The target is a response regulator transcription factor from Paraburkholderia, possibly a single domain of it: MKGGAVDFLIKPFDEDVLMRAVDAALARAHVLRKEAQGAAALQALYQSLTPREQELLPLLASGLSNKQAAAVLGITEYTVQVHRGHVMIKMQADSFATLVKKASKLQLERSSTTTFDV

The starting nanobody, numbered sequentially along its chain: QVQLQESGGGLVQPGGSLRLSCAASGFSIRYIAMGWFRQAPGKEREFVAASDWFRGSTNYADSVKGRFTISTDNAKNTVYLQMNSLNSGDTAVYYCAAGPATRRLQSSPSEYTYWGQGTQVTVSS

Structure prediction before any mutation:
Amino acid sequence: MKGGAVDFLIKPFDEDVLMRAVDAALARAHVLRKEAQGAAALQALYQSLTPREQELLPLLASGLSNKQAAAVLGITEYTVQVHRGHVMIKMQADSFATLVKKASKLQLERSSTTTFDV
Amino acid sequence: QVQLQESGGGLVQPGGSLRLSCAASGFSIRYIAMGWFRQAPGKEREFVAASDWFRGSTNYADSVKGRFTISTDNAKNTVYLQMNSLNSGDTAVYYCAAGPATRRLQSSPSEYTYWGQGTQVTVSS
């Protein structure tokens, strides 16, 4: 990726070369903005979960059954089923595969923006 | 169905190194808090290291900081504990554990639901 290239195309240039450079820069900016909007939207969905729902999301994405997730959280299987329903709705996931995909995206974004140490 | 199997323990001289492995089945370690604990004879089980890659947290007991490193291989669904500069105080049975992804409780054994059978590490002069 070449940052700042547009600034160097101002003088004295063929009008066609300048317009192509401007068009390329605008297209790149549009793609980056769409990616940032998608990431922010996903983070907002995650933040709309209650603390318990936030704990449940990765357990489900890990492949644990409702019974196993219930054991991990120290709650009933029925309560997990209720929380799972809320997680699916709030995360706007119409399938388990979509939920796992969104969980994977959240993990990558956290890795790229935040590093936790002891 | 959920299983954790430790390996890599053994006898080692002071100053030596060992690498422990914990192979997990029945779930993906990518989204679960994974921990290492140890227990010497006559003592309570003590925290060694934990990692929660979903929340981006890694933590070590003060007694092992700088000497031990927790890591993962997601393709093998395996967690590792690299132990360097071993001393007699590191002699113990080492356990792998899995629990909910929570930063503030990674060091408590009560936060972990699934446990391996343990692997013996002995550091003797």

All structures and binding outcomes below came from a prediction model, and none was measured.

## Trial 1: Positions 28, 30 and 107

The nanobody received Ser28→Asp and Arg30→Gly in CDR1, and Ser107→Arg in CDR3. Ser28 had rested against the target's Ser62, their backbones hydrogen-bonded. Arg30 had hydrogen-bonded to the target's Ser104 and Gln107 and lain against the latter, while the binder's Ser107 had no lasting contact.

Predicted binding was much stronger, and this design became the current lead. Asp28 kept the Ser62 contacts, Gly30 retained only a backbone bond to Gln107, and Arg107 found no steady partner. The binder's Tyr31 gained a hydrogen bond to the Ser104 backbone, and its Trp53 settled on Pro58 as Phe54 left Pro58 and Gln107. Removing the long arginine may have let Tyr31 seat better, though no change was tested alone.

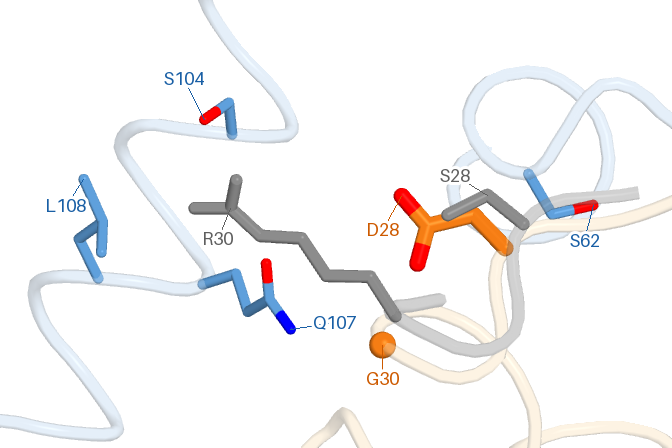
Arg30→Gly and Ser28→Asp near target Ser62, Ser104 and Gln107, with old side chains gray, new ones orange and target residues blue. Each close-up shows one of several predicted models, with close polar atoms joined by dashes; the text follows the consensus of the predictions, so the two can differ.

## Trial 2: Positions 31, 54 and 102

The changes were Tyr31→Ile, Phe54→Tyr and Thr102→Val, one per CDR. Besides bonding to Ser104, Tyr31 had covered the target's Pro58, Ala61, Ser62, Ala103, Ser104 and Gln107. Phe54 had touched Tyr46 and bonded through its backbone to Arg110, and Thr102 had met Glu55.

The combination was predicted to impair binding severely. No reliable pose emerged, but isoleucine lacks both the broad ring and the hydroxyl of Tyr31, a plausible cost.

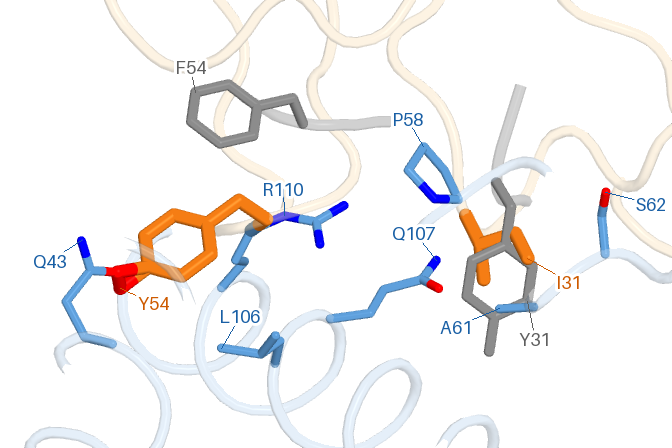
Tyr31→Ile and Phe54→Tyr with target Pro58, Ala61, Ser62, Gln107 and Arg110.

## Trial 3: Positions 27 and 114

Phe27→Glu and Tyr114→Arg replaced aromatic residues that had leaned on the target's Leu64 and Val72, respectively.

The variant underperformed badly in silico and could not be placed with confidence. Both partners are nonpolar and offer nothing to compensate a charge, which may explain the loss.

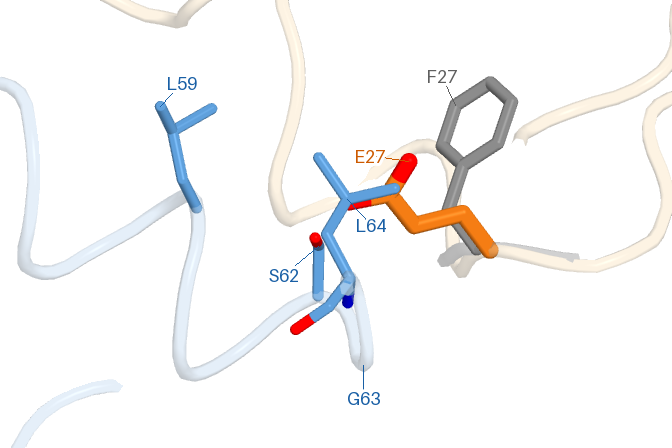
Phe27→Glu near target Ser62, Gly63 and Leu64, overlaid on the earlier design's pose.

## Trial 4: Positions 30, 31 and 32

Gly30→Tyr, Tyr31→Phe and Ile32→His altered consecutive CDR1 residues. Gly30 had made the backbone bond to Gln107, Tyr31 had spanned the patch around Ala61 and Ser104, and Ile32 had contacted the target's Leu59 and Ser62.

Predicted binding was far weaker, and the docking was uncertain. Added bulk at 30, the missing hydroxyl at 31 and a more polar residue beside Leu59 could each have contributed.

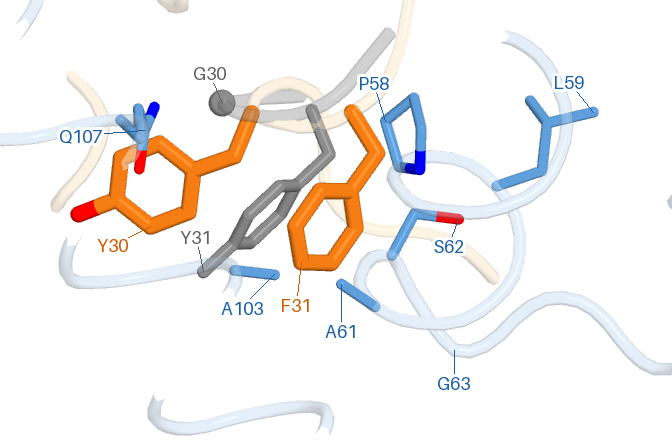
Tyr31→Phe and Gly30→Tyr near target Pro58, Ser62 and Gln107, superimposed on the earlier pose.

## Trial 5: Positions 54 and 114

Phe54→Leu and Tyr114→Val exchanged rings for smaller aliphatic groups. Phe54 had been in contact with the target's Tyr46 and Arg110, and Tyr114 with Val72.

This pair was expected to reduce affinity sharply, and it yielded no dependable pose. Both replacements were hydrophobic, so ring shape or reach probably mattered at one or both sites.

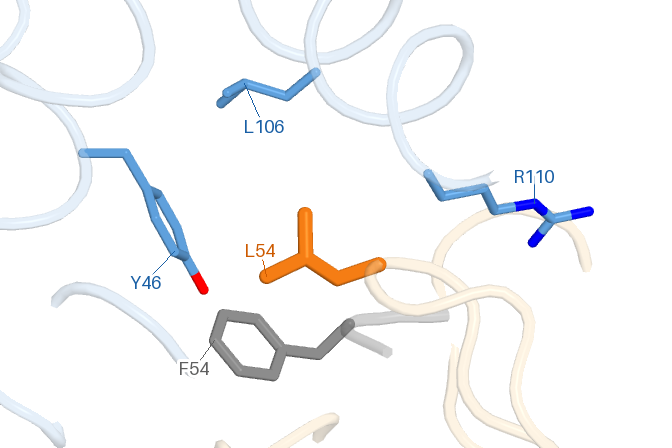
Phe54→Leu beside target Tyr46, Leu106 and Arg110.

## Trial 6: Positions 53 and 57

Trp53→Gly and Ser57→Thr both fell in CDR2. Trp53 had lain against the target's Pro58 and Gln107, whereas Ser57 had no regular contact.

The variant outperformed the current lead in silico and replaced it. Gly53 only grazed Gln107 and Thr57 stayed off the interface, but the neighboring Phe54 now packed against Pro58, Leu106 and Gln107 as well as Tyr46. The tryptophan may have occupied space that Phe54 could fill better, although a contribution from Thr57 could not be excluded.

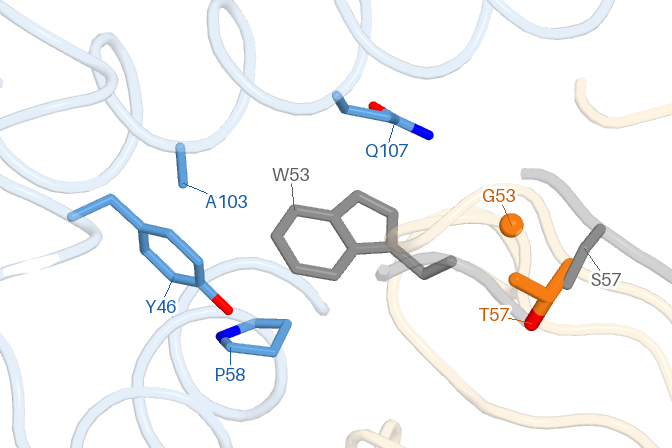
Trp53→Gly and Ser57→Thr with target Tyr46, Pro58, Ala103 and Gln107.

## Trial 7: Positions 31, 32 and 54

Tyr31→Leu, Ile32→Leu and Phe54→Trp were combined. In the current lead, Tyr31 hydrogen-bonded to Gln107 as well as the Ser104 backbone, Ile32 touched Leu59 and Ser62, and Phe54 sat among Tyr46, Pro58, Leu106 and Gln107.

The changes were predicted to impair binding greatly. Leu31 made neither hydrogen bond and reached only Ala61, Ser62 and Gln107, while Leu32 lost Ser62. Trp54 extended to Leu57, Ala103 and Arg110, but the binder's Arg55 lost a hydrogen bond to the target's Tyr46. The larger ring's extra contacts apparently did not offset these losses.

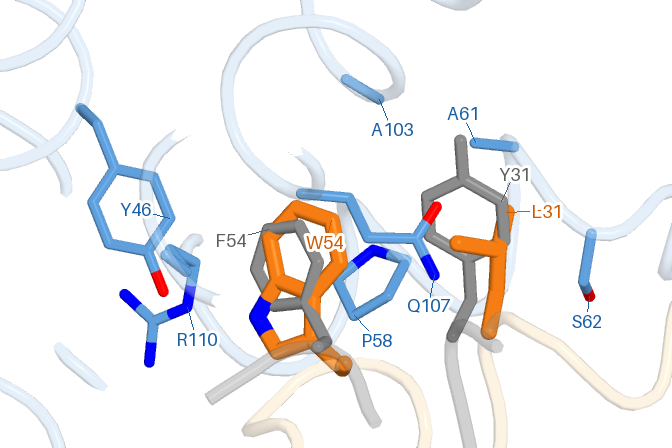
Phe54→Trp and Tyr31→Leu among target Tyr46, Pro58, Ser62, Gln107 and Arg110.

## Trial 8: Positions 30, 31 and 113

This trial paired Gly30→Tyr and Tyr31→Met with Thr113→Leu in CDR3. The first two residues had both bonded to the target's Gln107, and Thr113 had rested on Val72.

Predicted binding weakened greatly, with no convincing arrangement of the complex. Flexible methionine cannot reproduce tyrosine's flat face or hydroxyl, and a ring at 30 may have crowded the loop.

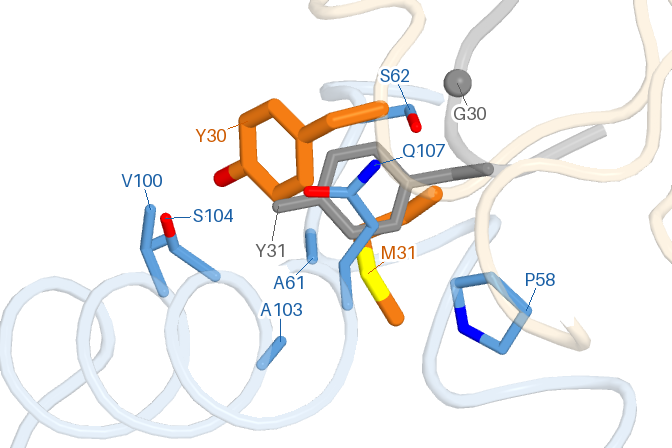
Tyr31→Met and Gly30→Tyr facing target Ala61, Ser62, Ser104 and Gln107.

## Trial 9: Positions 27, 31 and 113

The changes were Phe27→His, Tyr31→Phe and Thr113→Leu. Phe27 had contacted the target's Leu64, Tyr31 had bonded to Ser104 and Gln107, and Thr113 had touched Val72.

In silico, the design fell far below the current lead, and its pose shifted. Phe31 still covered Ala61, Ser62, Ala103 and Ser104, but without hydrogen bonds. His27 traded Leu64 for a bond to the Ser62 backbone, Leu113 had no stable contact, and Asp28 and Gly30 lost their backbone bonds. New contacts, including binder Asn74 with Gln107 and binder Arg103 with Glu55, did not compensate. The Tyr31 hydroxyl may help hold CDR1 in register, but the other changes confounded that reading.

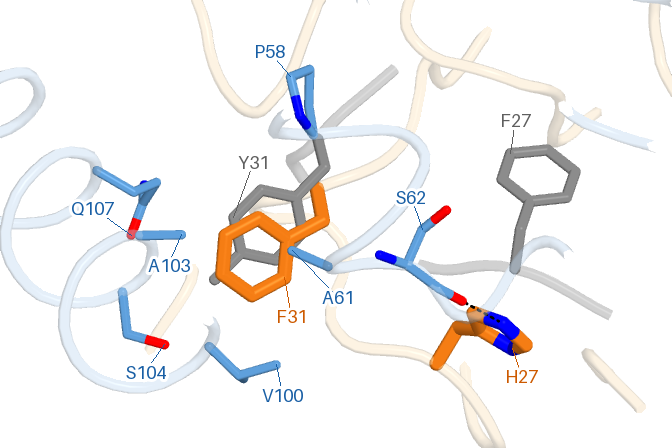
Tyr31→Phe and Phe27→His with target Ala61, Ser62, Ala103 and Ser104.

## Trial 10: Positions 26, 31 and 54

Gly26→Tyr accompanied Tyr31→Arg and Phe54→Ile. Gly26 had only brushed the target's Gly63 and Leu64, while Tyr31 and Phe54 had shared Pro58 and Gln107.

Expected affinity dropped steeply, and no trustworthy pose was found. Removing both rings probably undid much of the central packing, and arginine would bring a charge to an uncharged patch.

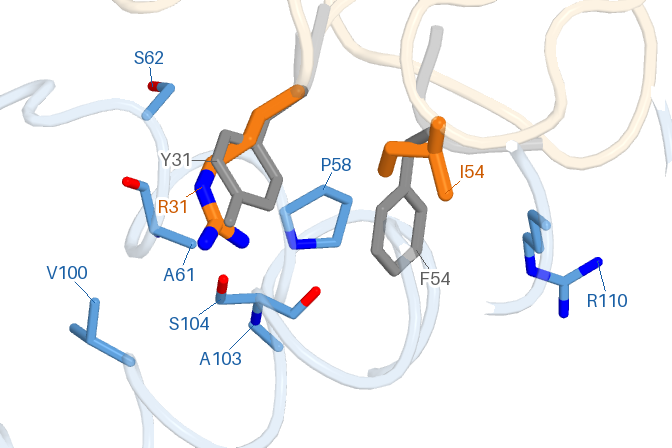
Tyr31→Arg and Phe54→Ile near target Pro58, Ser104 and Arg110, laid over the earlier pose.

## Trial 11: Positions 28 and 30

Asp28→Gln and Gly30→His changed residues whose backbones had hydrogen-bonded to the target's Ser62 and Gln107, respectively.

Predicted binding was weaker, though the complex still had a defined pose. Gln28 preserved the Ser62 contacts, while His30 lay against Gln107 without the backbone bond. Glycine may allow the loop a closer fit there, but the loss of the Asp28 charge could also have mattered.

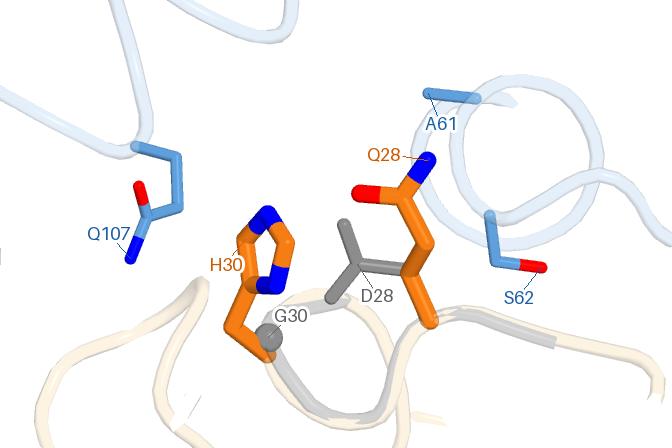
Asp28→Gln and Gly30→His beside target Ala61, Ser62 and Gln107.

## Trial 12: Positions 54 and 113

Phe54→Met replaced the ring between the target's Tyr46, Pro58, Leu106 and Gln107, and Thr113→Ile altered a contact with Val72.

The pair was predicted to impair binding heavily, leaving the nanobody's placement unresolved. The Phe54 site may need a rigid ring of that size, although Ile113 could have shared the blame.

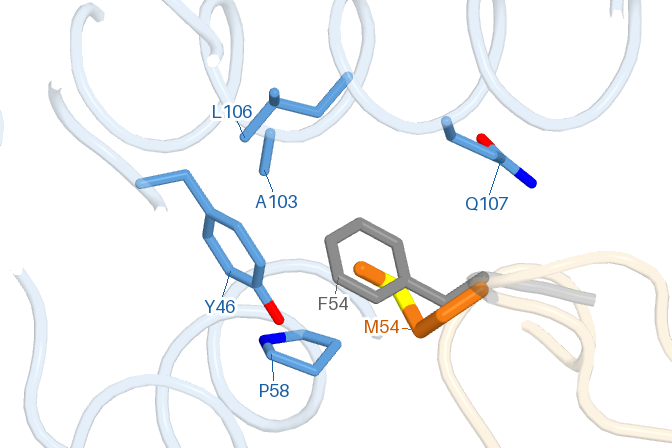
Phe54→Met among target Tyr46, Pro58, Leu106 and Gln107, shown on the earlier pose.

## Trial 13: Positions 31, 32 and 101

Tyr31→Leu and Ile32→Asp came with Ala101→Gln. Tyr31 and Ile32 had both touched the target's Ser62, with Ile32 also on Leu59, and Ala101 had skimmed Glu55 and Pro58.

The variant did far worse in silico and gave no credible pose. Beyond the loss of the tyrosine, burying a carboxylate against Leu59 would probably be costly.

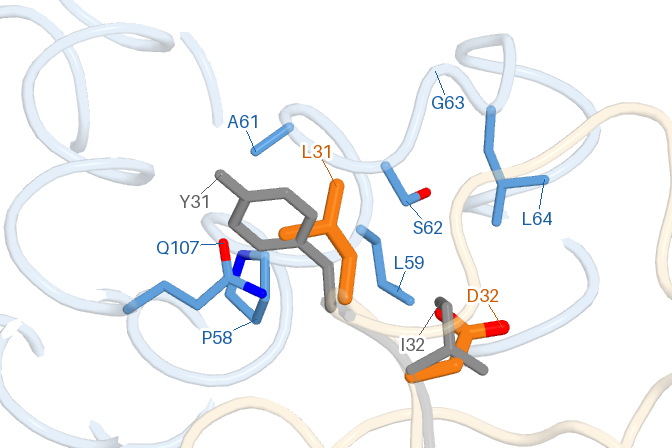
Tyr31→Leu and Ile32→Asp near target Pro58, Leu59 and Ser62, mapped onto the earlier pose.

## Trial 14: Positions 53, 54 and 113

Gly53→Arg, Phe54→His and Thr113→Ile were introduced together. Gly53 had scarcely reached the target's Gln107, Phe54 had filled the site by Tyr46 and Leu106, and Thr113 had met Val72.

Predicted binding was much weaker, and the pose was indeterminate. Arginine may have restored crowding at 53, while histidine is smaller and more polar than the ring it replaced.

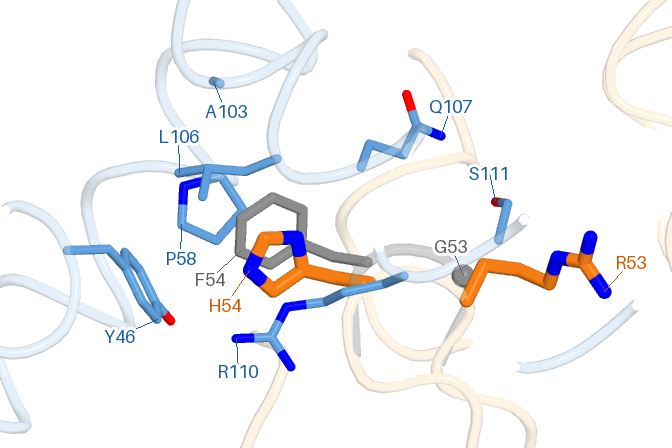
Phe54→His and Gly53→Arg near target Tyr46, Leu106 and Gln107, overlaid on the earlier pose.

## Trial 15: Positions 31 and 99

Tyr31→Lys was joined by Gly99→Trp in CDR3. Tyr31 had bridged the target's Pro58 and Ser104 regions, and Gly99 had made marginal contact with Val72.

These changes were expected to reduce affinity substantially. Without a confident complex the cause stayed open, but lysine had no acidic partner in that patch, and tryptophan might not fit in a glycine's place.

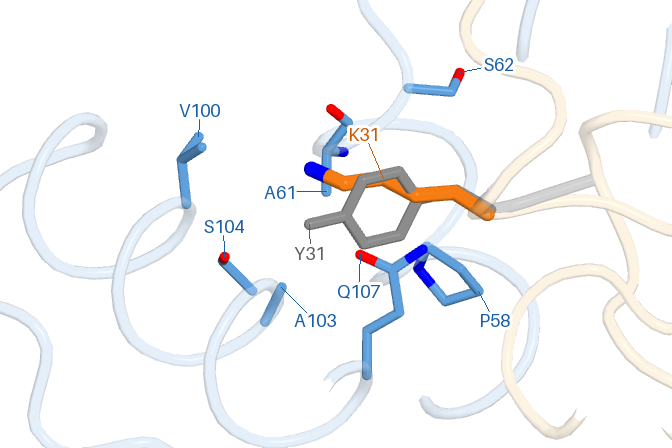
Tyr31→Lys near target Pro58, Ala61, Ser104 and Gln107, placed on the earlier pose.

## Trial 16: Positions 32, 55 and 113

The changes were Ile32→Gln, Arg55→Tyr and Thr113→Trp. Ile32 had touched the target's Leu59 and Ser62, Arg55 had hydrogen-bonded to Tyr46, and Thr113 had contacted Val72.

The design underperformed the current lead by a wide margin in silico. Gln32 bonded to Ser62 but left Leu59, which Trp113 now reached alongside Val72. Tyr55 kept the Tyr46 bond and added Arg110, and Ala101 met Pro58. However, Phe27 lost Leu64, Thr102 lost Glu55 and Tyr114 lost Val72, suggesting that the new side chains displaced useful contacts.

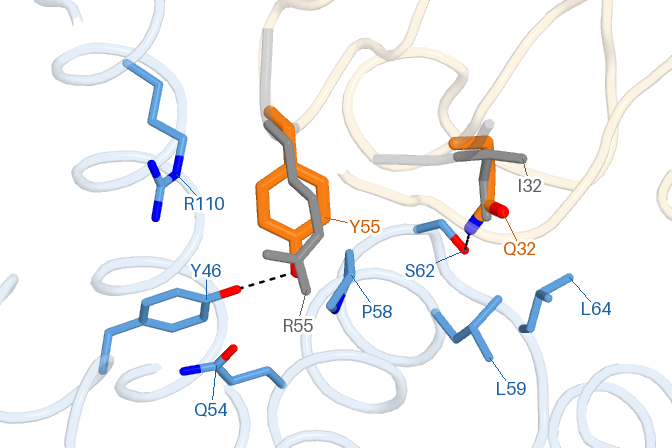
Arg55→Tyr and Ile32→Gln with target Tyr46, Leu59, Ser62 and Arg110.

## Trial 17: Positions 28, 31 and 113

Asp28→Ser restored a starting residue, alongside Tyr31→Ala and Thr113→Ile. Asp28 had bonded to the target's Ser62 backbone, Tyr31 to Ser104 and Gln107, and Thr113 had sat against Val72.

Predicted binding fell drastically, with no well-defined pose. Serine had made the same Ser62 contacts in the starting design, so the gap left by alanine at 31 seemed a likelier cause, with Ile113 also possible.

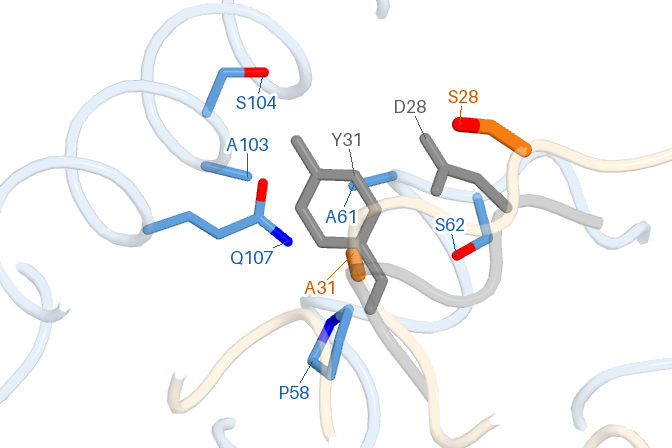
Tyr31→Ala and Asp28→Ser near target Ala61, Ser62, Ser104 and Gln107.

## The final design and the target's preferences

The best design came from trial 6 and carried Ser28→Asp, Arg30→Gly, Trp53→Gly, Ser57→Thr and Ser107→Arg. Its predicted binding was far stronger than the starting nanobody's, with moderate confidence in the interface.

Final sequence: QVQLQESGGGLVQPGGSLRLSCAASGFDIGYIAMGWFRQAPGKEREFVAASDGFRGTTNYADSVKGRFTISTDNAKNTVYLQMNSLNSGDTAVYYCAAGPATRRLQRSPSEYTYWGQGTQVTVSS

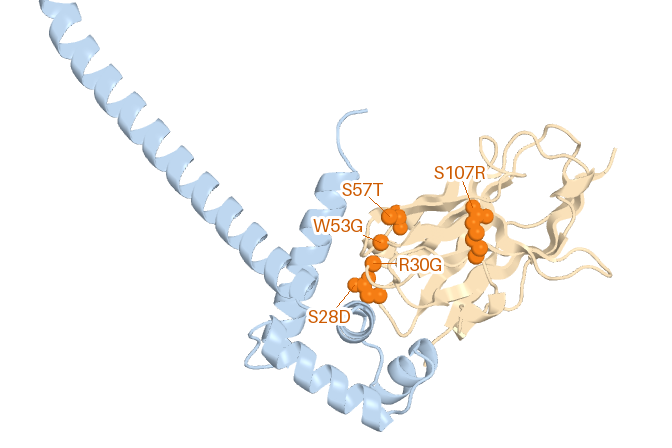
The final complex, with the target pale blue, the binder pale orange and side chains that differ from the start as orange spheres.

The predictions favored two aromatic anchors on the target's helices. Binder position 31 suited tyrosine, with its ring over Pro58, Ala61, Ser62 and Ala103 and hydrogen bonds to Ser104 and Gln107. Position 54 suited phenylalanine among Tyr46, Pro58, Leu106 and Gln107. Every variant replacing either was predicted to bind far more weakly, though each carried other changes too. Both improvements put glycine just before an anchor, at 30 and 53, suggesting that these rings need room.

Around them, the models favored nonpolar packing from Phe27 on the target's Leu64, Ile32 on Leu59, and Pro100, Thr113 and Tyr114 on Val72. They also retained backbone bonds from Asp28 to Ser62 and Gly30 to Gln107, and the bond from Arg55 to Tyr46. The predictions argued against bulk at 30, 53 or 113, polar or charged groups facing the nonpolar patches, and new contacts gained at the expense of established ones.